# Mutating a minibinder against a START domain protein

The target is a START domain-containing protein from a Saprospiraceae bacterium: MSKTPYRLPFLLLALALQGLLFSQSSSNWEFKGEKEGIKIYHQKTPGLLHIKLSTAVKVPLSGIAALFSDVEHYKDWGYKISESRLLRRVSPIEVWYYAKYDFPWPLDDRDIILQSKMQQDPNTRQIIVTNTPYPAYLPEAEGVFRMKNTSTRWSFVPTNGGWVNVEQQISTDSAEGVPDWLVKMTADTGPRETAKSVRKILQQEKYQNARVEHIKD

The starting design is a 71-residue minibinder: MTEEQRQDFIRWLRRKRRRRDARSGSSSSSESSDFDFLQEALAAIFPNPYHVPDDDEMEEIMAVIREFLAQ

This is the structural model for those sequences.
């Protein structure tokens, strides 16, 4: 008698629940504006702020895979990342990493531990990168706030002429009652700067010429 | 920051302080209590890694919080 049936239903249920959560969040997005080819949307649900950005970049899908698999260099393009290091490489499509963000005094710096998974649909060639927090994986450092509820999802959809549609969704804690204009003043800078940096770094020959064995270009 | 935004922010600070004082049962102010309040307010405004304030944003926000605490 095969033991695999129990694993398959569990994996499908876990994926379905995660997909349902992001699908529900995407149905009620408020457009916040477009600047430098980057559209930003917000959605609030109880206790959470969801940010979605949409842009495009000309690059092979292997270039995207090469960039996102190199967690040690996330500090070179992630907004305000001061430390990024590999914790565990499970496979070509699954890594665990640590990131620390510099916050200006008197705020504590933030850190996060993320499981990063990359999946590609064999028919559409769409790449999905999910980053799931595992805050207990390492001890907390004195004076550094360990984030527990921030998750992200990237979507890369190939289109005509070597272009890729890029979407990022971020779900994170939101404090009750913060004035809307204050949230808006600060909420878009990081995601926009990260998207700009990703588009720019992907123009390097390393990424333009990348070949990644498990990625269908 | 406009004057209307500044007053809206001060109203939010008052509500936050009122809630904090109710939890602690204390209405007295001290440098240690004021600093803790400042940190709590900033953490509420900048809750995640994608909204790290730049220096100008922090200076502007800090100026209002300090002025509020000095009253």
């Amino acid at each position: 008698m095969s033991k695999t049936p129990y694993r398959l239903p569990f994996l499908l249920l876990a994926l379905a629940l995660q997909g349902l959560l992001f699908s529900q969040s995407s149905s009620n997005w408020e457009f916040k504006g477009e600047k430098e080819g980057i559209k930003i949307y917000h959605q609030k649900t109880p206790g959470l702020l969801h940010i979605k950005l949409s842009t495009a970049v000309k690059v092979p899908l292997s270039g995207i895979a090469a960039l996102f698999s190199d967690v040690e260099h996330y500090k070179d393009w992630g907004y305000k990342i001061s430390e990024s290091r590999l914790l565990r490489r499970v496979s070509p499509i699954e890594v665990w990493y640590y990131a620390k963000y510099d916050f200006p005094w008197p705020l504590d710096d933030r850190d996060i531990i993320l499981q990063s998974k990359m999946q590609q649909d064999p028919n559409t060639r769409q790449i999905i990168v999910t980053n799931t927090p595992y805050p207990a994986y390492l001890p907390e450092a004195e004076g550094v706030f360990r984030m527990k509820n921030t998750s992200t999802r990237w979507s890369f959809v190939p289109t005509n002429g070597g272009w890729v549609n890029v979407e990022q969704q971020i779900s994170t804690d939101s404090a009750e009652g913060v004035p809307d204009w204050l949230v808006k003043m600060t909420a878009d800078t990081g995601p926009r700067e990260t998207a700009k940096s990703v588009r720019k770094i992907l123009q390097q020959e390393k990424y333009q010429n990348a070949r990644v064995e498990h990625i269908k270009d | 920051m406009t004057e209307e935004q500044r007053q809206d922010f001060i109203r939010w600070l008052r509500r936050k302080r009122r809630r904090r004082d109710a939890r602690s049962g204390s209405s007295s102010s001290s440098e240690s209590s004021d600093f803790d309040f400042l940190q709590e307010a900033l953490a509420a405004i900048f809750p995640n890694p994608y909204h790290v304030p730049d220096d100008d944003e922090m200076e502007e926000i800090m100026a209002v919080i300090r002025e509020f605490l000095a009253q």

The site combines a target helix bearing Trp181, Leu182, Met185 and Thr186 with nearby strands and loops. The binder's first helix lies against target Gly177 to Leu182, while its second and third helices meet a hydrophobic loop around target Pro106. Between these two helices, binder residues 46 to 53 form a loop that reaches target Tyr101, Phe103, Arg110 and Thr172.

Every structure and binding outcome here comes from prediction, not from measurement. The starting design serves as the first running best.

## Phenylalanine 46 to leucine and tyrosine 50 to asparagine

Changing phenylalanine 46 to leucine and tyrosine 50 to asparagine is predicted to be damaging. Leu46 keeps target Thr186 and finds Phe103, but loses Leu107 and a backbone hydrogen bond to Arg110. Where Tyr50 rests on target Ile170 and Pro191, Asn50 only grazes the surface. Smaller side chains may fill the site less well, though their effects cannot be separated.

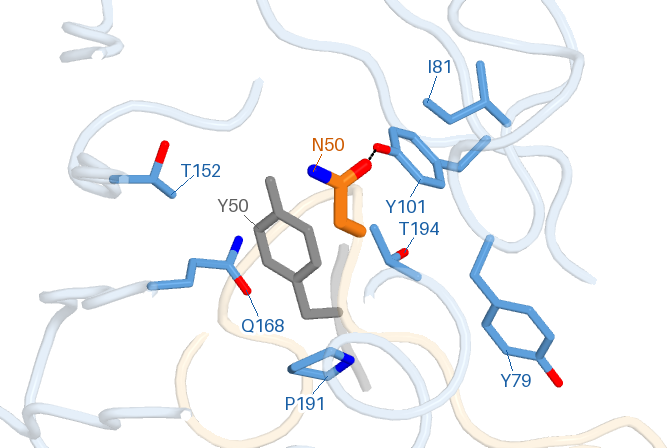
Tyrosine 50 to asparagine, with the old side chain gray, the new one orange, and target residues including Tyr101, Pro191 and Thr194 blue. Throughout, dashed lines are the polar contacts of just the one model drawn; the discussion ignores those that don't recur across predictions.

## Valine 52 to aspartate and aspartate 54 to methionine

With valine 52 changed to aspartate and aspartate 54 to methionine, the design is predicted to bind more weakly. Val52 sits against target Lys80 and Phe103, whereas Asp52 forms a salt bridge with target Lys35 in a different binding pose. Position 54 makes no consistent contact in either form, so the likelier cause is a charge replacing nonpolar packing at 52.

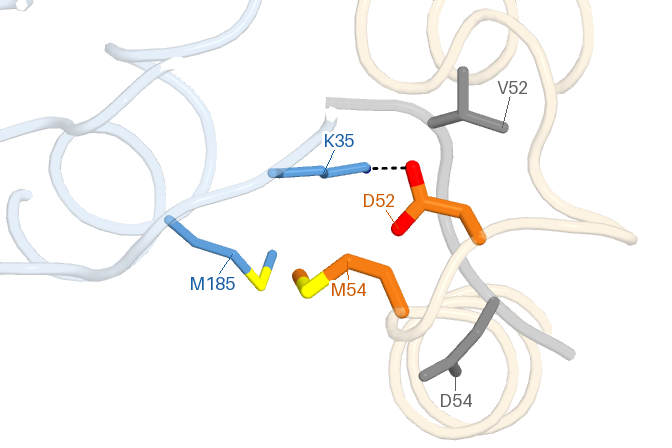
Valine 52 to aspartate and aspartate 54 to methionine, with target Lys35 and Met185 and the old binder superimposed on the new pose.

## Methionine 1 to arginine and tryptophan 12 to leucine

The pairing of methionine 1 to arginine with tryptophan 12 to leucine is strongly disfavored by the calculation. In the running best, Met1 touches target Trp181, and Trp12 in the first helix covers target Gly177, Val178 and Pro179. The mutant cannot be placed reliably, leaving no new contacts to interpret.

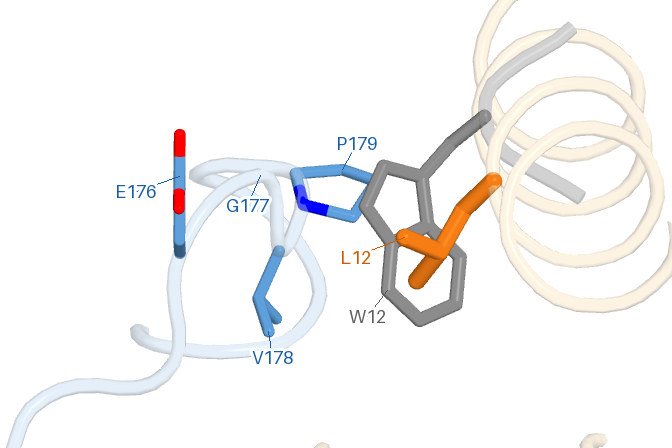
Tryptophan 12 to leucine, with target Gly177, Val178 and Pro179.

## Histidine 51 to phenylalanine

Mutating histidine 51 to phenylalanine is predicted to be tolerated, with no clear gain. This loop residue moves from target Thr186 to the nonpolar target residues Leu49, Ile51 and Ala187, while binder Tyr50 loses its backbone hydrogen bond with target Gly190. Gain and loss may cancel, and the mutation is not kept.

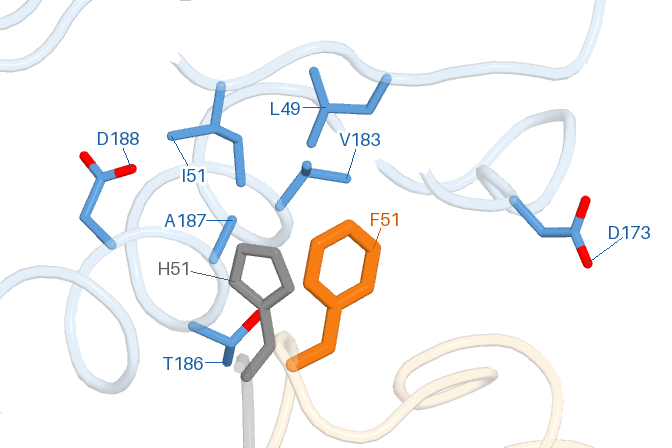
Histidine 51 to phenylalanine, with target Leu49, Ile51, Thr186 and Ala187.

## Tyrosine 50 to glutamate

Changing tyrosine 50 to glutamate is expected neither to help nor to hurt. Glu50 gives up target Ile170, Gly190 and Pro191, but lies against Tyr101 and hydrogen-bonds to Gln168, which may compensate. An aromatic ring thus seems dispensable here, hinting that the earlier double mutant suffers from Leu46 or from asparagine in particular. The starting design remains the running best.

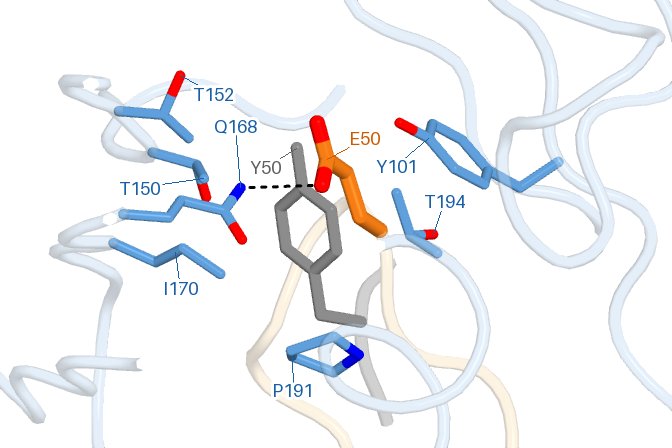
Tyrosine 50 to glutamate, with target Tyr101, Gln168, Ile170 and Pro191.

## Valine 52 to leucine

Mutating valine 52 to leucine is predicted to be advantageous. Leu52 keeps target Phe103 and reaches Pro104, leaving Tyr79 and Lys80. The surrounding loop adjusts: backbone hydrogen bonds to target Arg110 and Gly190 disappear, while binder Pro47 meets target Ala175 and binder Asn48 bonds to the backbone of target Asp173. A longer nonpolar side chain plausibly suits the phenylalanine and proline rings. This design becomes the running best.

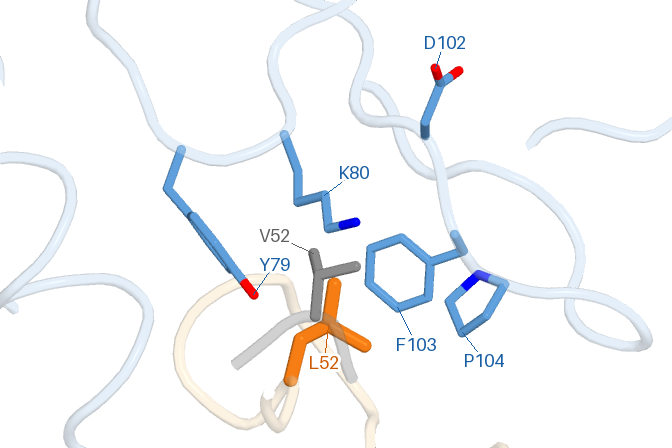
Valine 52 to leucine, with target Tyr79, Lys80, Phe103 and Pro104.

## Proline 49 to glycine and histidine 51 to tyrosine

When proline 49 changes to glycine and histidine 51 to tyrosine, the modelled interface improves greatly. Gly49 trades proline's packing against target Tyr101, Phe103 and Met147 for a backbone hydrogen bond to Arg110. While His51 contacts only target Leu49 and Thr186, Tyr51 adds target Thr172, Asp173, Ala175 and Ala187, hydrogen-bonding to the backbones of Asp173 and Ala175.

Glycine's flexibility may help seat the tyrosine, although this design cannot divide the credit. The gain comes even as the binder's second helix loses packing against target Trp105 and Pro106. Both mutations join Leu52 in the running best.

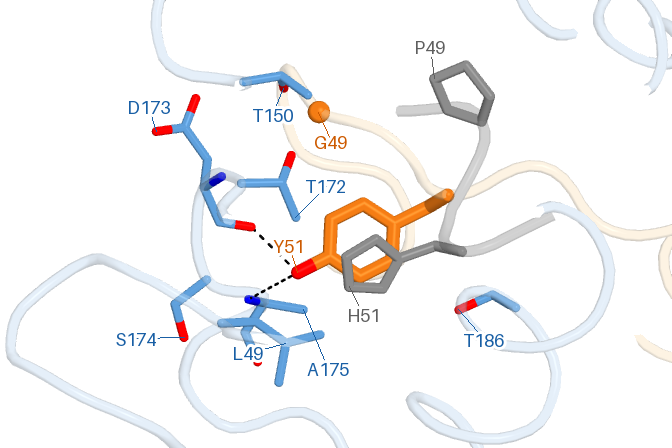
Proline 49 to glycine and histidine 51 to tyrosine, with target Leu49, Thr172, Asp173, Ala175 and Thr186.

## Methionine 58 to arginine

Changing methionine 58 to arginine is expected to hurt considerably. Met58, in the third helix, lies across target Pro104 and Leu107, but Arg58 retains only Pro104. The binder loop also loses hydrogen bonds to target Arg110 and Arg146. A charged group is probably a poor match for this hydrophobic patch, and Met58 stays.

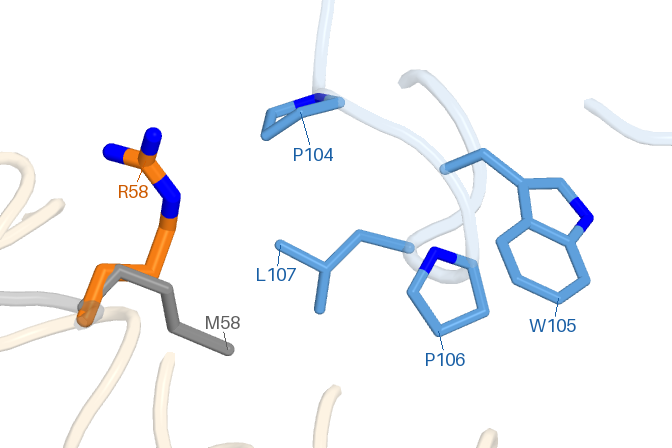
Methionine 58 to arginine, with target Pro104 through Leu107.

## Tyrosine 51 to methionine

The design changing tyrosine 51 to methionine is predicted to bind much more weakly. Met51 still finds target Leu49, Thr172 and Ala187, and adds Ile51, but has no hydroxyl to bond to the backbones of Asp173 and Ala175. Together with the neutral phenylalanine result in the starting loop, this suggests that nonpolar packing alone cannot replace tyrosine's polar tip.

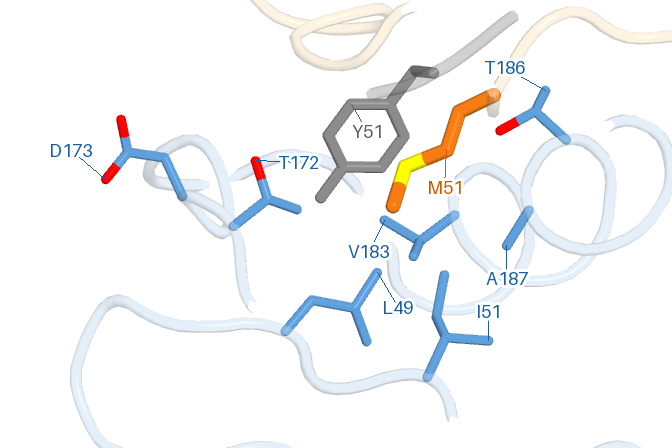
Tyrosine 51 to methionine, with target Leu49, Ile51, Thr172, Asp173 and Ala187.

## Glutamate 57 to histidine

The mutation of glutamate 57 to histidine is neither favored nor disfavored by the calculation. This third-helix position keeps its contact with target Met185 but loses a hydrogen bond to Thr189, which apparently contributes little. The running best is unchanged.

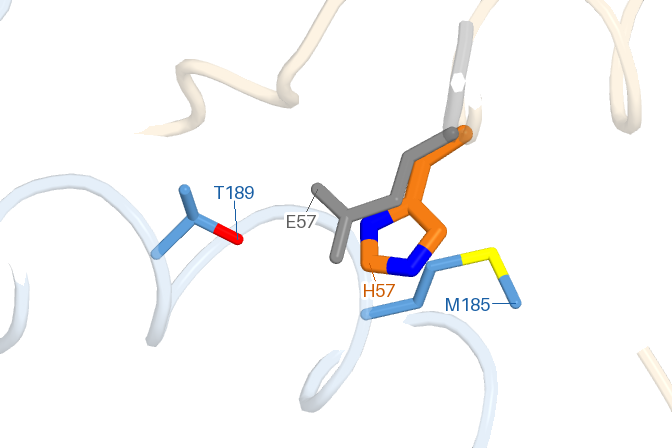
Glutamate 57 to histidine, with target Met185 and Thr189.

## Glutamine 5 to valine and aspartate 8 to arginine

Together, glutamine 5 to valine and aspartate 8 to arginine are predicted to be highly damaging. Both first-helix positions still touch target Trp181, but the hydrogen bond from Asp8 is gone. Binder Met1 also leaves that tryptophan, and binder Glu57 and Glu60 leave target Met185. Unlike aspartate, an arginine side chain cannot accept a hydrogen bond from the indole NH, which may matter, although Val5 could share the blame.

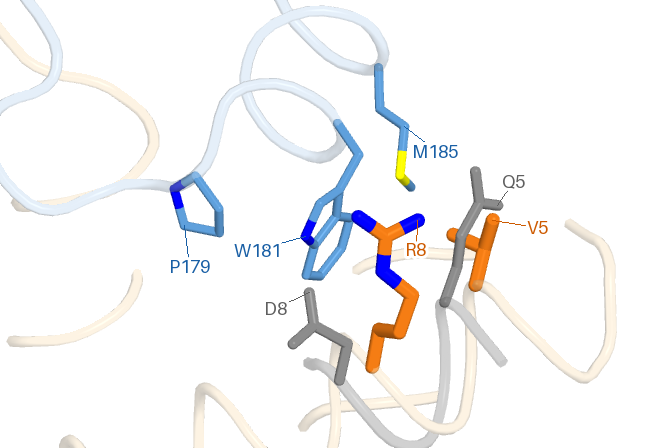
Glutamine 5 to valine and aspartate 8 to arginine, with target Pro179, Trp181 and Met185.

## Tyrosine 51 to histidine and leucine 52 to isoleucine

On changing tyrosine 51 to histidine and leucine 52 to isoleucine, the modelled interface deteriorates sharply. His51 merely brushes target Phe103 and Thr186, making none of tyrosine's hydrogen bonds. Ile52 keeps target Lys80, Tyr101 and Phe103, but loses Tyr79 and the backbone hydrogen bond with Thr186 that leucine makes in the running best. Either mutation may contribute, and Gly49 does not preserve the earlier gain against both.

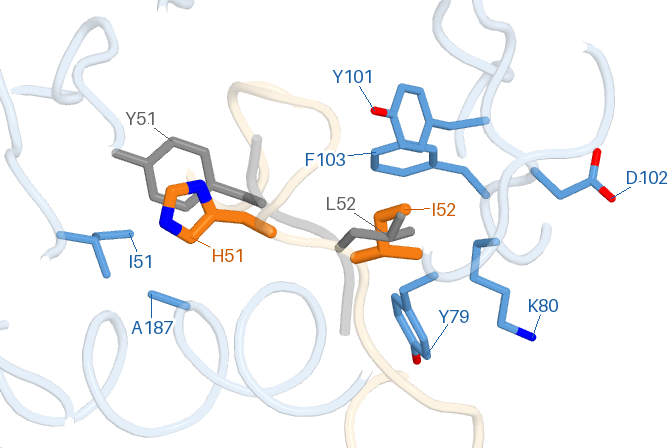
Tyrosine 51 to histidine and leucine 52 to isoleucine, with target Tyr79, Lys80, Tyr101 and Phe103.

## Proline 47 to tryptophan

The calculation strongly disfavors proline 47 to tryptophan. Pro47 touches target Ala175 and bonds through its backbone to Arg110. Trp47 instead lies against target Phe145 and Asp173, while binder Asn48 loses its contacts with target Phe145 and Arg146. The bulky indole may displace its neighbor, and the loop may also need proline's rigidity.

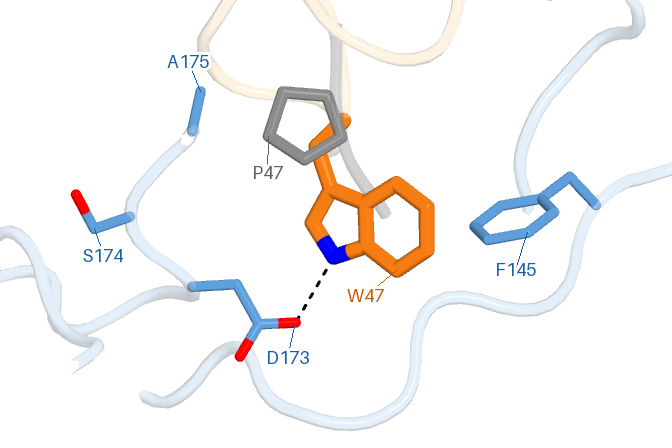
Proline 47 to tryptophan, with target Phe145, Asp173 and Ala175.

## Methionine 62 to glutamate

Mutating methionine 62 to glutamate is expected to hurt. Met62, in the third helix, rests on target Pro106, whereas Glu62 makes only glancing contact with Trp105 and Pro106. These rings probably offer a carboxylate little in return for shedding water.

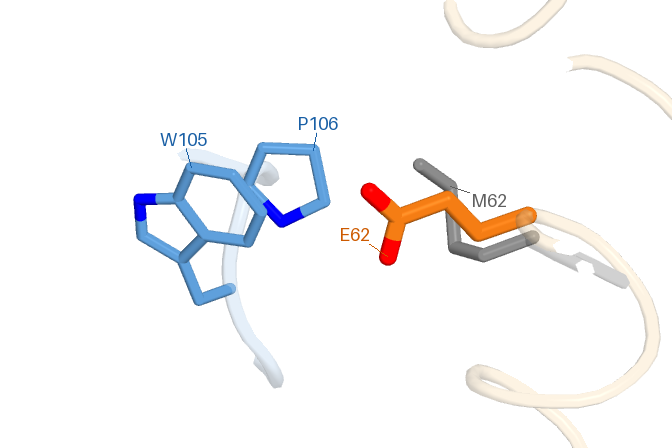
Methionine 62 to glutamate, with target Trp105 and Pro106.

## Glutamate 57 to threonine

Changing glutamate 57 to threonine is predicted to be tolerated, without improving on the running best. Like histidine, Thr57 keeps target Met185 and gives up the hydrogen bond to Thr189, while binder Ile61 loses touch with target Met185. Since quite different side chains perform alike, the position appears permissive. Glu57 is retained.

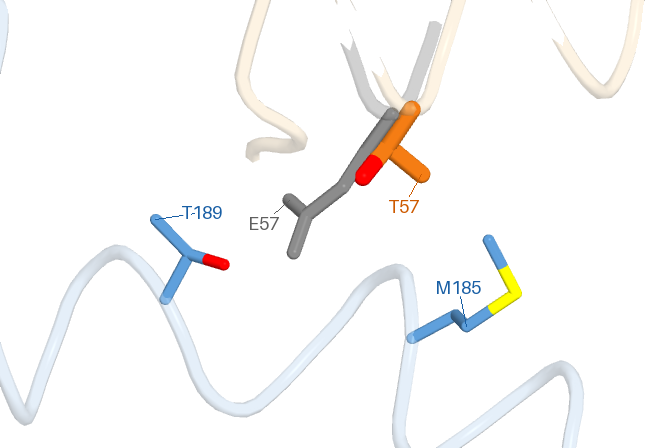
Glutamate 57 to threonine, with target Met185 and Thr189.

## Tryptophan 12 to tyrosine

With tryptophan 12 changed to tyrosine, the design is predicted to bind far more weakly. Tyr12 still covers target Gly177 to Pro179, but lacks tryptophan's hydrogen bond to the Gly177 backbone. Farther away, binder Pro47 and Asn48 lose contacts with target Arg110 and Phe145, respectively. The indole's shape and NH may help position the whole binder, a reading consistent with the earlier design containing Leu12.

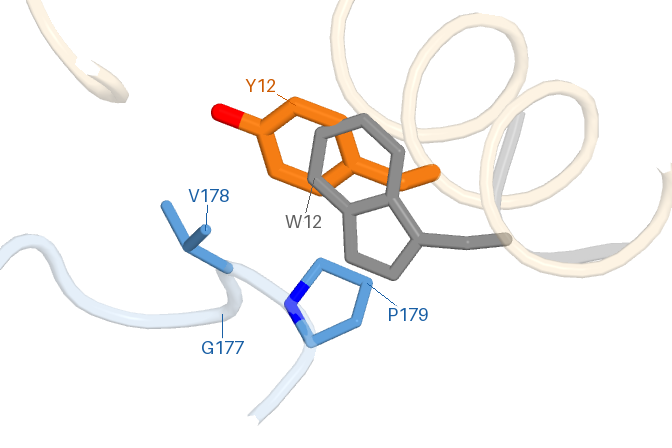
Tryptophan 12 to tyrosine, with target Gly177, Val178 and Pro179.

## The resulting design

The best design overall carries proline 49 to glycine, histidine 51 to tyrosine and valine 52 to leucine. Its interface is modelled with confidence, and it is predicted to bind much more tightly than the starting design.

Its sequence is: MTEEQRQDFIRWLRRKRRRRDARSGSSSSSESSDFDFLQEALAAIFPNGYYLPDDDEMEEIMAVIREFLAQ

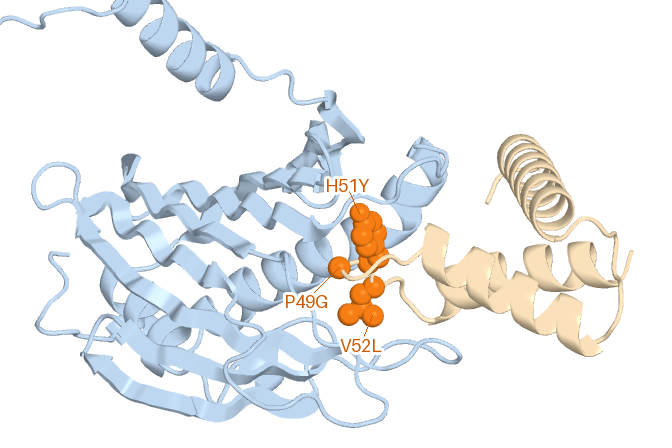
The final complex, with the target pale blue, the binder pale orange, and mutated positions 49, 51 and 52 as orange spheres.

## What this target wants from a binder

The predictions favor a central binder loop that combines packing with hydrogen bonds to the target backbone. Position 51 prefers tyrosine, whose ring packs while its hydroxyl can reach target Asp173 and Ala175. Position 52 prefers nonpolar leucine against target Phe103. Proline is favored over tryptophan at 47, and glycine works at 49, though it is tested only alongside other mutations.

Around that loop, the calculation favors tryptophan at binder position 12 and nonpolar methionines at 58 and 62, facing target Pro104 to Leu107. Binder Met1, Gln5, Asp8 and Phe46 also seem worth keeping, on the weaker evidence of paired mutations. Position 57 accepts varied side chains, and position 50 accepts glutamate in the starting loop.

The predictions disfavor charge at the nonpolar contacts made by binder positions 58, 62 and probably 52, added bulk at 47, and replacements at 12 or 51 that preserve packing but sacrifice hydrogen bonds to the target backbone.